# Mutating a minibinder against a rosid S-protein homolog

The surface this binder covers, on an S-protein homolog from rosids, is a stretch of β-strands and their flanking loops, with aromatic and aliphatic side chains interspersed among charged ones. The 79-residue minibinder pairs a short strand with one of the target's and lays two helices and its N-terminal loop against the surrounding surface. All structures and binding changes here are a model's predictions, not experimental observations.

Target sequence: MTTRSLWFLTMFLLVLSRCEGWMFPKTQTVNVTNVLGLDLTVHCKSKDDDLGVKLLHHNGYFTFRFKPNFVDNTLFYCSFAWKNNFHWFDIYSVQRDDDKCDDNYCSWIVQPLGPCMWNKDKKIFNDCFPWNKA

Starting binder: QSKRWNLSPEDRELMKKLQELANEMVFKNMKKFRSSDDDDDDKDIESFVGNDDDNDKLTETQKEYSKLWDKLIERLEAR

Backbone model:
Amino acid sequence: MTTRSLWFLTMFLLVLSRCEGWMFPKTQTVNVTNVLGLDLTVHCKSKDDDLGVKLLHHNGYFTFRFKPNFVDNTLFYCSFAWKNNFHWFDIYSVQRDDDKCDDNYCSWIVQPLGPCMWNKDKKIFNDCFPWNKA
Amino acid sequence: QSKRWNLSPEDRELMKKLQELANEMVFKNMKKFRSSDDDDDDKDIESFVGNDDDNDKLTETQKEYSKLWDKLIERLEAR
Repeated sequence: MTTRSLWFLTMFLLVLSRCEGWMFPKTQTVNVTNVLGLDLTVHCKSKDDDLGVKLLHHNGYFTFRFKPNFVDNTLFYCSFAWKNNFHWFDIYSVQRDDDKCDDNYCSWIVQPLGPCMWNKDKKIFNDCFPWNKA
Repeated sequence: QSKRWNLSPEDRELMKKLQELANEMVFKNMKKFRSSDDDDDDKDIESFVGNDDDNDKLTETQKEYSKLWDKLIERLEAR
């Protein structure tokens, strides 16, 4: 077995191990926590599923679990309503959230200017995004 | 492309405090919802809601968080 053959086999095995996660996706968990201090109504949908309208009291949370499909690029989008506010946000997107979730846990808090995701490296909710434009 | 908030040094410190309060408020609930039973190969989507039984009461942390958010929003709107 030549040195070139070992190098190619090693590279091939490394590529296969990277692709295995895409072919057999792990269950992802998304959590959305209401920190507004008042009632929040959340309604999340994907292409295939409607998760229904959920009422979250202060510090209430909504959690859902799914196996993402990277052929269809799984996307969950939600409406968020409280008082005179109504907003949209893509709470889970394979393109954005791949490698960002903490051990397959994608945790969000709902703040007035937009939701923030838990940063697994800093251990704080500081990955903040604006609401989607209407 | 969204424009991030242009935060003064004072507003960055306020945002930092808001993030610390948010962590304090949410950390216990993160432990609750991480305990999941996902050995079921079975399915599509599982979802649930957790709401506290301490309804109608805001903690002192939540009151401070809300007050500081009002302050930050007022400062940003004045710009």

Each variant carries one new binder mutation and is compared with the incumbent, the best design up to that point.

## D44W

D44 sits in the loop leading into the binder's strand and only grazes target R65 and F66. Consider tryptophan here, which is predicted to worsen binding sharply. The model cannot place this variant with confidence, so there are no new contacts to read. Perhaps the loop cannot accommodate an indole, or depends on aspartate for its shape. The starting design remains the incumbent.

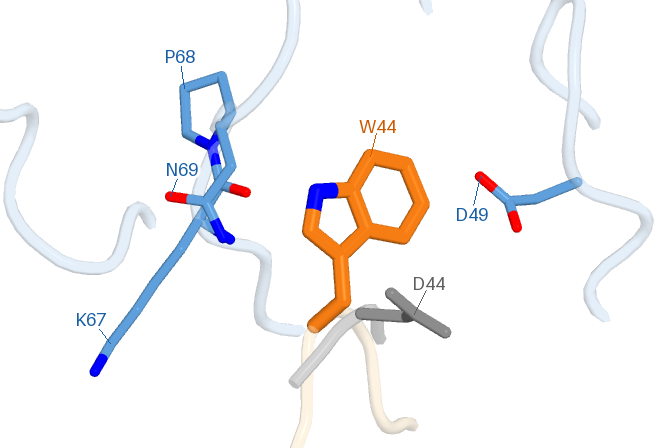
D44W near target D49, K67, P68 and N69, with the old side chain in gray, the new one in orange and target residues in blue. The close-ups each come from a single predicted structure, whose polar contacts are dashed; the text goes by what most predictions agree on, which may be fewer bonds.

## Y65K

Y65, on the binder's third helix, packs against target V35 and hydrogen-bonds to Q111. Where it becomes lysine, predicted affinity slips. K65 finds no lasting partner, and contacts shuffle along the first helix. A flexible, charged chain is probably a poor substitute for a ring that both covers a valine and presents a hydroxyl. Tyrosine stays.

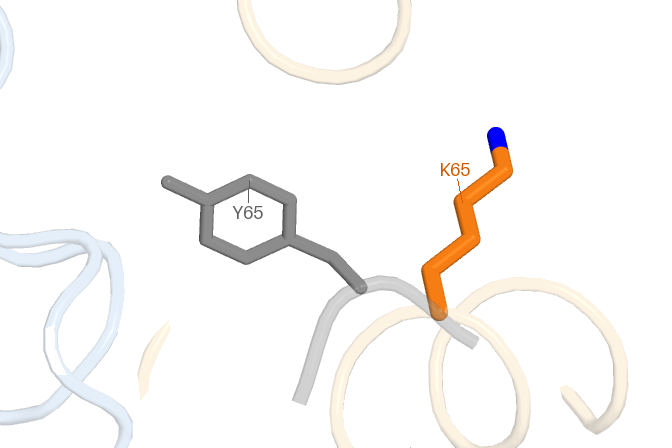
Y65K, with the old binder laid onto the new pose and no target residue near enough to draw.

## Q62W

Q62, a turn earlier on that helix, hydrogen-bonds to the backbone of target V35 and rests on G37. With tryptophan tried, binding rises, per the model. W62 lies against target L36, G37 and H58, while binder L58 gives up its contacts with the latter two. Glycine leaves the backbone exposed, and a broad, flat ring likely covers it well enough to repay the lost hydrogen bond. Q62W joins the incumbent.

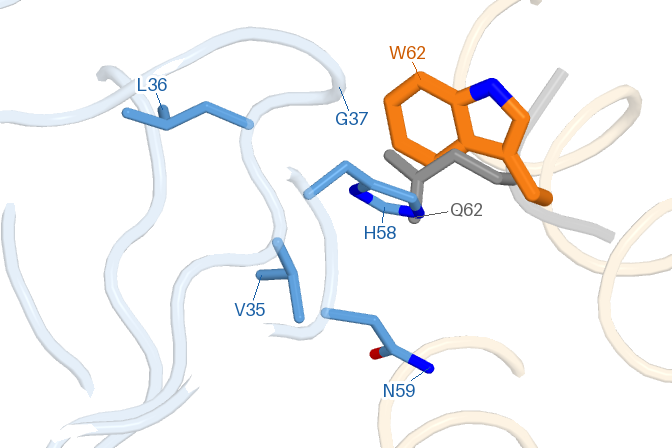
Q62W beside target V35, L36, G37, H58 and N59.

## E46A

E46 begins the binder's strand, making a main-chain hydrogen bond with target R65. Consider alanine, which tends to leave predicted binding alone. A46 makes the same bond, so the pairing seems to need little from this side chain. The incumbent keeps glutamate.

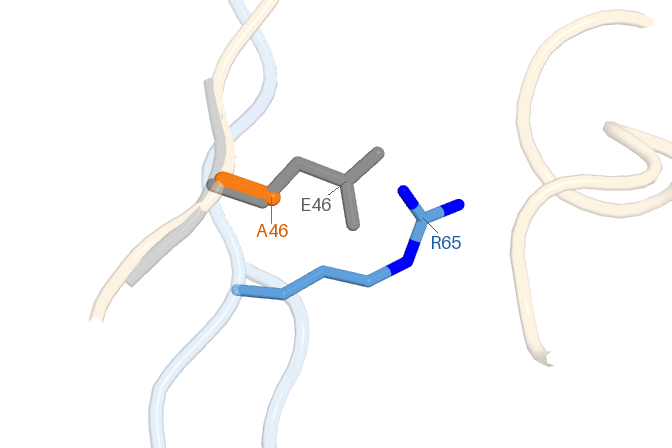
E46A next to target R65.

## L7F

L7, in the binder's N-terminal loop, has no persistent contact with the target. Where it becomes phenylalanine, computed affinity falls steeply. No reliable pose emerges, and the contacts offer no explanation. The leucine may help organize the binder itself. The mutation is dropped.

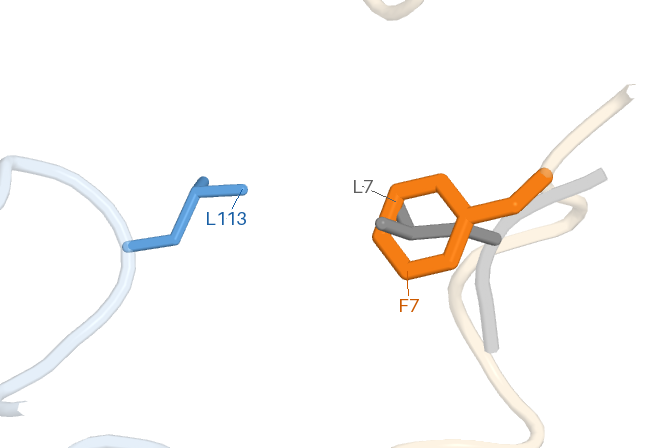
L7F with target L113.

## L7Y

The same binder leucine, still without a steady target partner, now becomes tyrosine. Binding drops heavily, per the model, and again the complex cannot be placed confidently. Both rings fail, with or without a hydroxyl, which suggests that aromatic bulk is the trouble. L7 stays.

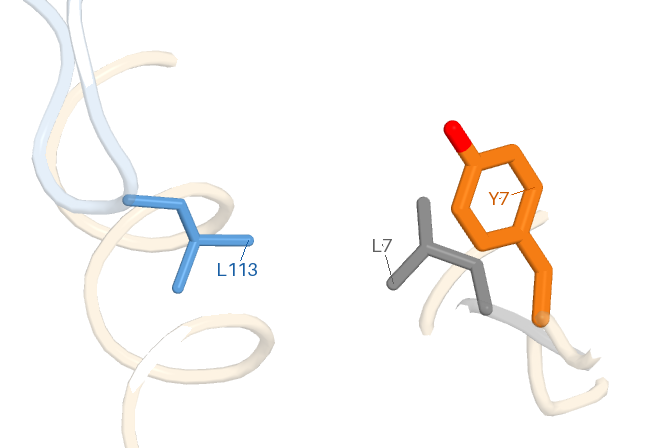
L7Y near target L113, with the variant laid onto the earlier design's pose.

## Q1E

The binder's first residue, Q1, just brushes target D127 and C128. Consider glutamate, which tends to worsen modelled binding. E1 only skims target K100, and binder W5 loses its packing on target F129 and P130. A negative charge near D127 might displace the terminus, though such faint contacts make that a guess. Glutamine is retained.

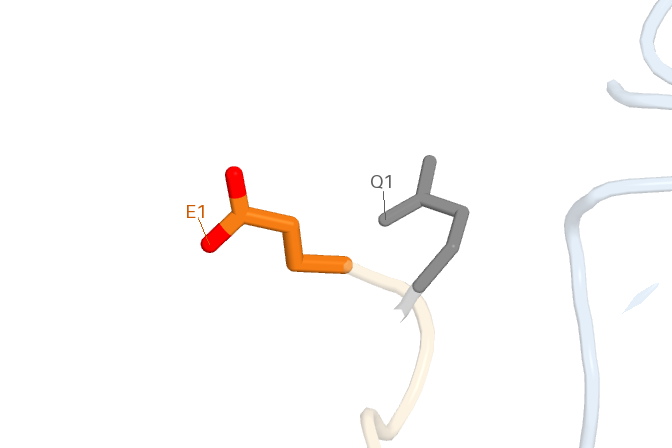
Q1E, with the old binder laid onto the new pose and no target residue within drawing range.

## R4Y

R4, in the same binder loop, hydrogen-bonds to the backbone of target C128 and lies along F129 and P130. Where tyrosine replaces it, expected affinity declines. Y4 packs on target L113 and C128 instead, without the hydrogen bond; binder W5 loses target F129, and binder L76 loses target L113. Arginine's reach and hydrogen-bond donors probably hold the loop in a way the ring cannot. The incumbent stands.

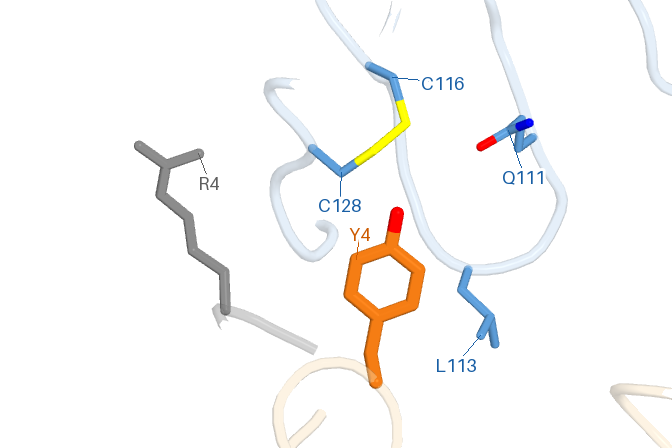
R4Y among target Q111, L113, C116 and C128, with the old binder laid onto the new pose.

## N23T

N23, on the binder's first helix, hydrogen-bonds to the backbone of target K123 and touches I124. With threonine tried, predicted binding rises. T23 packs on target I124 and F125 and hydrogen-bonds to the F125 backbone, while binder Q19 picks up target C128. Threonine plausibly suits this loop because it offers a methyl to the nonpolar side chains and a hydroxyl to the main chain. N23T is carried forward.

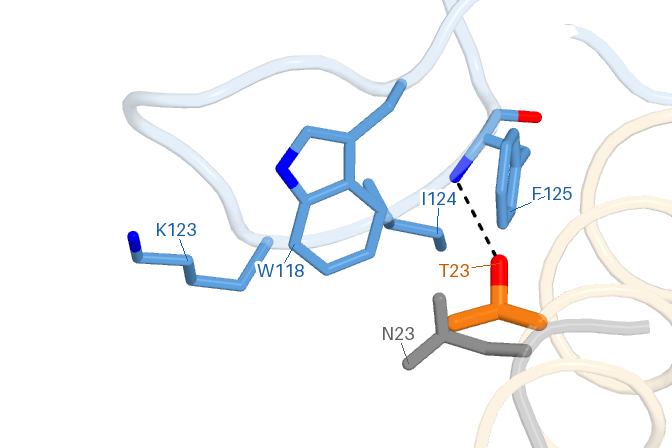
N23T against target W118, K123, I124 and F125.

## S47A

S47, in the binder's strand, sits against target F62 and F64. Consider alanine, which leaves computed binding about where it was. A47 touches the same two rings, so the hydroxyl appears dispensable. The incumbent keeps serine.

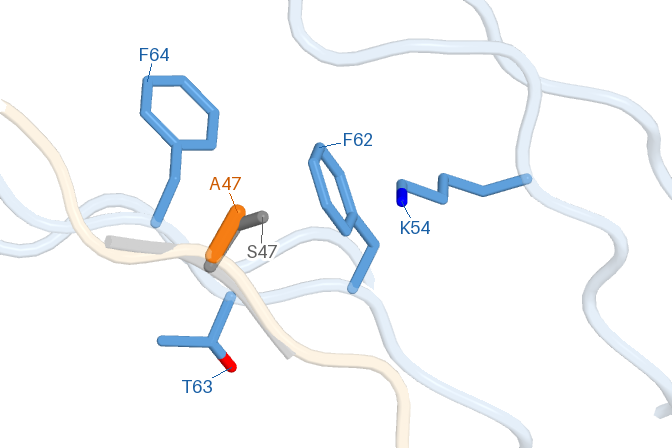
S47A near target K54, F62, T63 and F64.

## M30V

In the incumbent's pose, M30 on the first helix makes only glancing contact with target Y105. Where it becomes valine, predicted affinity is preserved. V30 packs on target W118 and F125, but methionine reaches both in the starting design, so this may be just another way of filling the same hydrophobic patch. Methionine stays.

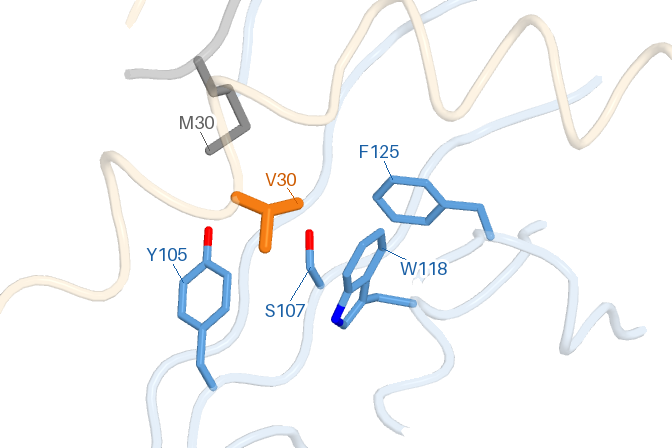
M30V with target Y105, S107, W118 and F125, the old binder laid onto the new pose.

## Y65N

Binder Y65, still packed on target V35 and bonded to Q111, now becomes asparagine. Binding drops, per the model. N65 has no stable target contact, and farther off, binder R4 loses its salt bridge to target D127. Neither lysine nor asparagine replaces tyrosine, so polarity alone seems insufficient without the ring's surface and reach. The mutation is discarded.

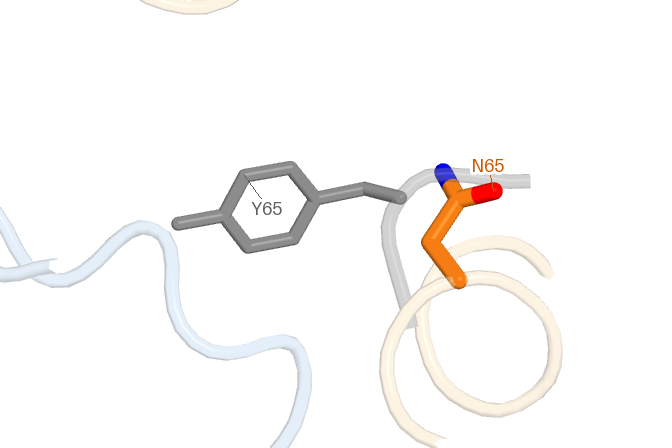
Y65N, with the old binder laid onto the new pose and no target residue close enough to show.

## F33A

F33, toward the end of the binder's first helix, packs on target Y105 and hydrogen-bonds to it through its own backbone. Consider alanine, which tends to improve predicted binding. A33 rests on target Y61; meanwhile binder Q19 gains target I124 and F125, and binder W5 gains target G114. The phenyl ring may have been crowding the target's tyrosines, so that removing it lets the helix settle. F33A enters the incumbent.

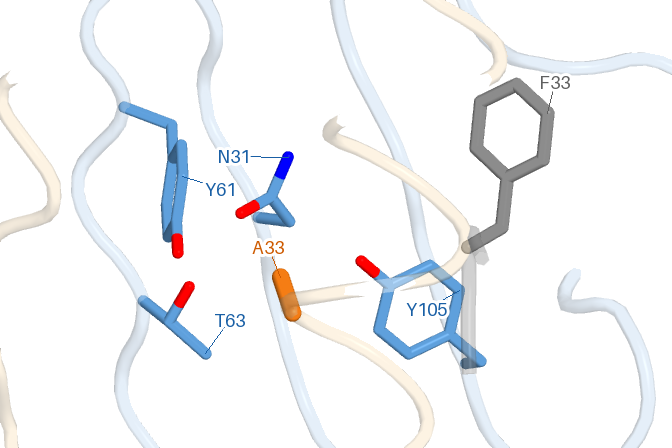
F33A near target N31, Y61, T63 and Y105, with the old binder laid onto the new pose.

## D37F

D37, in the acidic loop after the binder's first helix, lies against target R65. Where it becomes phenylalanine, modelled affinity climbs. F37 spreads across target T63, F64 and R65. Nearby, the backbone of binder D38 bonds to target R65, and binder R34 gains a salt bridge to target D103. The ring likely covers more of the strand than aspartate can, and may steady the loop. This variant becomes the incumbent.

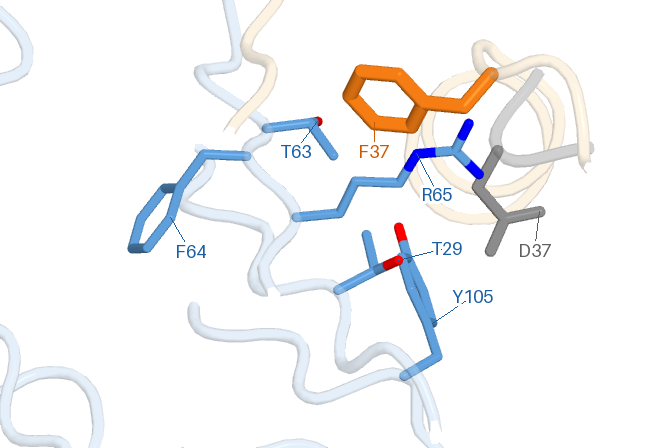
D37F with target T29, T63, F64, R65 and Y105.

## R34F

R34, on the binder's first helix, forms salt bridges and backbone hydrogen bonds with target D102 and D103, and packs on Y105. With phenylalanine tried, binding holds steady, per the model. F34 loses the polar network but packs on target T29 and Y105. Exposed salt bridges compete with water and often yield little net gain, which could explain the even trade. Arginine is kept.

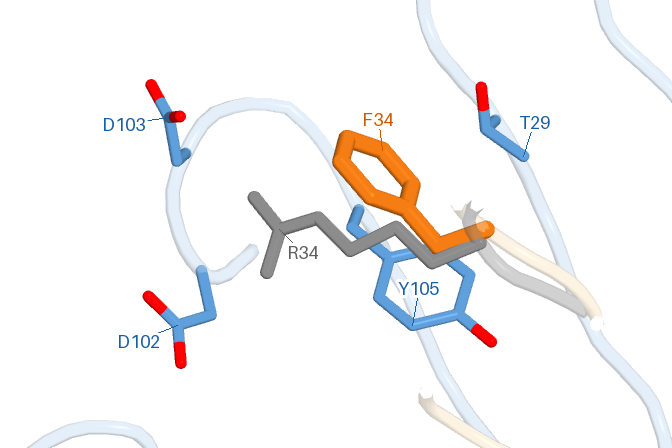
R34F among target T29, D102, D103 and Y105.

## G50V

G50 ends the binder's strand, pairing with the main chain of target Y61. Consider valine, which makes little difference to expected binding. V50 keeps the pairing and adds packing on Y61, but a few contacts elsewhere lapse, including binder N29's bond to target N59. Gains and losses may cancel. Glycine remains.

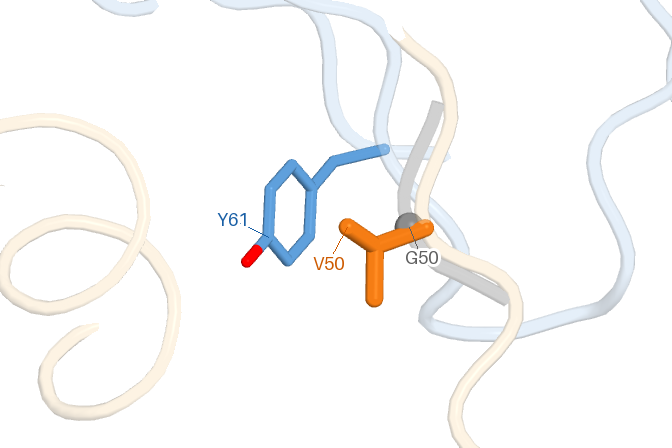
G50V beside target Y61.

## S47A again

Binder S47 still sits on target F62 and F64, now in a design carrying F33A and D37F. Where alanine replaces it, predicted affinity is again preserved. A47 keeps both contacts and nothing else shifts, supporting the idea that either small residue fits. The incumbent is unchanged.

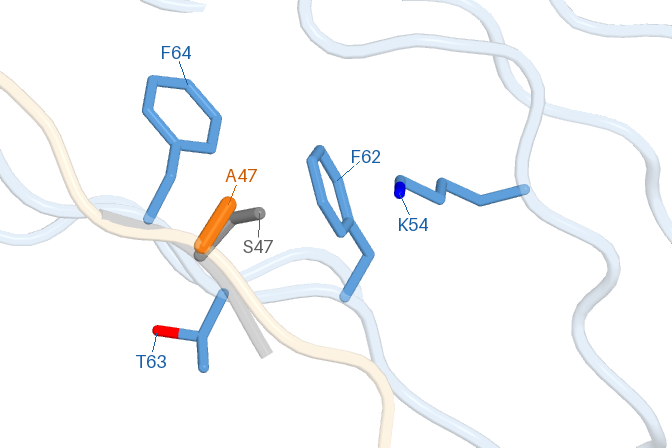
S47A with target K54, F62, T63 and F64.

## D52A

D52, in the loop after the binder's strand, has no regular target partner. With alanine tried, computed binding stays level. A52 touches target N59 and binder D42 gains a salt bridge to target K67, while binder N29 and N51 lose hydrogen bonds to the backbone of target N59 and L55, respectively. These look like offsetting rearrangements, and the mutation is not adopted.

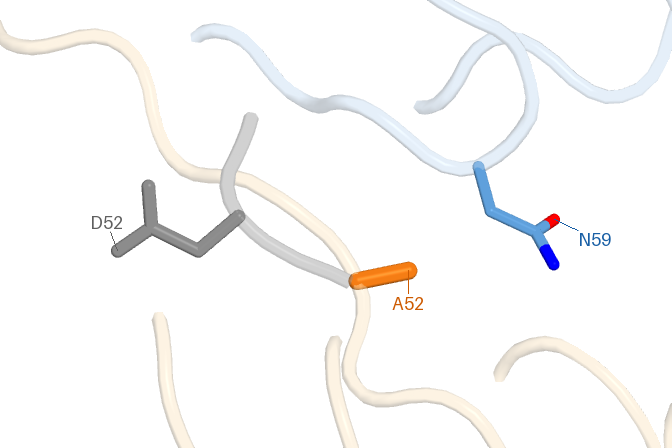
D52A near target N59, with the old binder laid onto the new pose.

## The resulting design

The best design combines N23T, F33A, D37F and Q62W. It is predicted to bind far better than the starting binder, and its interface is modelled with confidence.

Final binder: QSKRWNLSPEDRELMKKLQELATEMVFKNMKKARSSFDDDDDKDIESFVGNDDDNDKLTETWKEYSKLWDKLIERLEAR

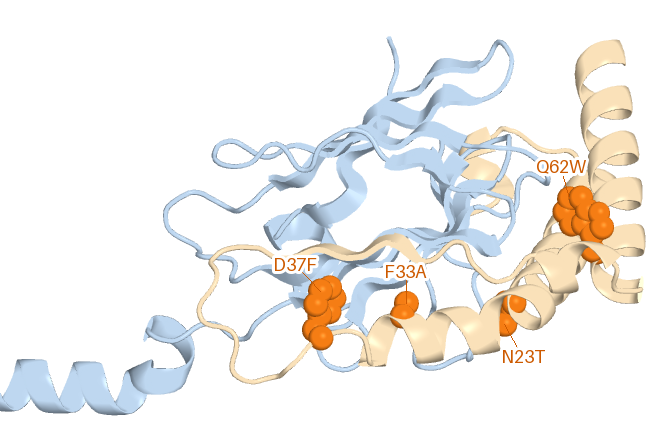
The whole final complex, with the target in pale blue, the binder in pale orange and side chains that differ from the start as orange spheres.

## What this target wants

The predictions favor a binder that pairs its strand, through positions 46, 48 and 50, with the backbone of target R65, T63 and Y61. Side chains seem negotiable here: alanine is tolerated at 46 and 47, and valine at 50. Binder I45, F48, V26 and W69 supply hydrophobic packing in both the starting and final models, though none is tested by mutation.

Around that strand, the model favors aromatic rings at particular binder positions: phenylalanine at 37 over target T63 to R65, tryptophan at 62 over target G37 and H58, and tyrosine at 65 reaching target V35 and Q111. The first helix does better with compact residues at two sites, threonine at 23 against target I124 and F125, and alanine at 33 against target Y61. Position 30 accepts methionine or valine, and 34 arginine or phenylalanine. At the N-terminus, arginine at 4 is preferred to tyrosine, and alongside binder W5 it holds target C128 to P130.

The predictions argue against lysine or asparagine at binder position 65, glutamate at 1 and, most strongly, phenylalanine or tyrosine at 7 and tryptophan at 44. Those last two positions have little or no contact with the target, so a residue that looks idle at the interface is not necessarily free to change.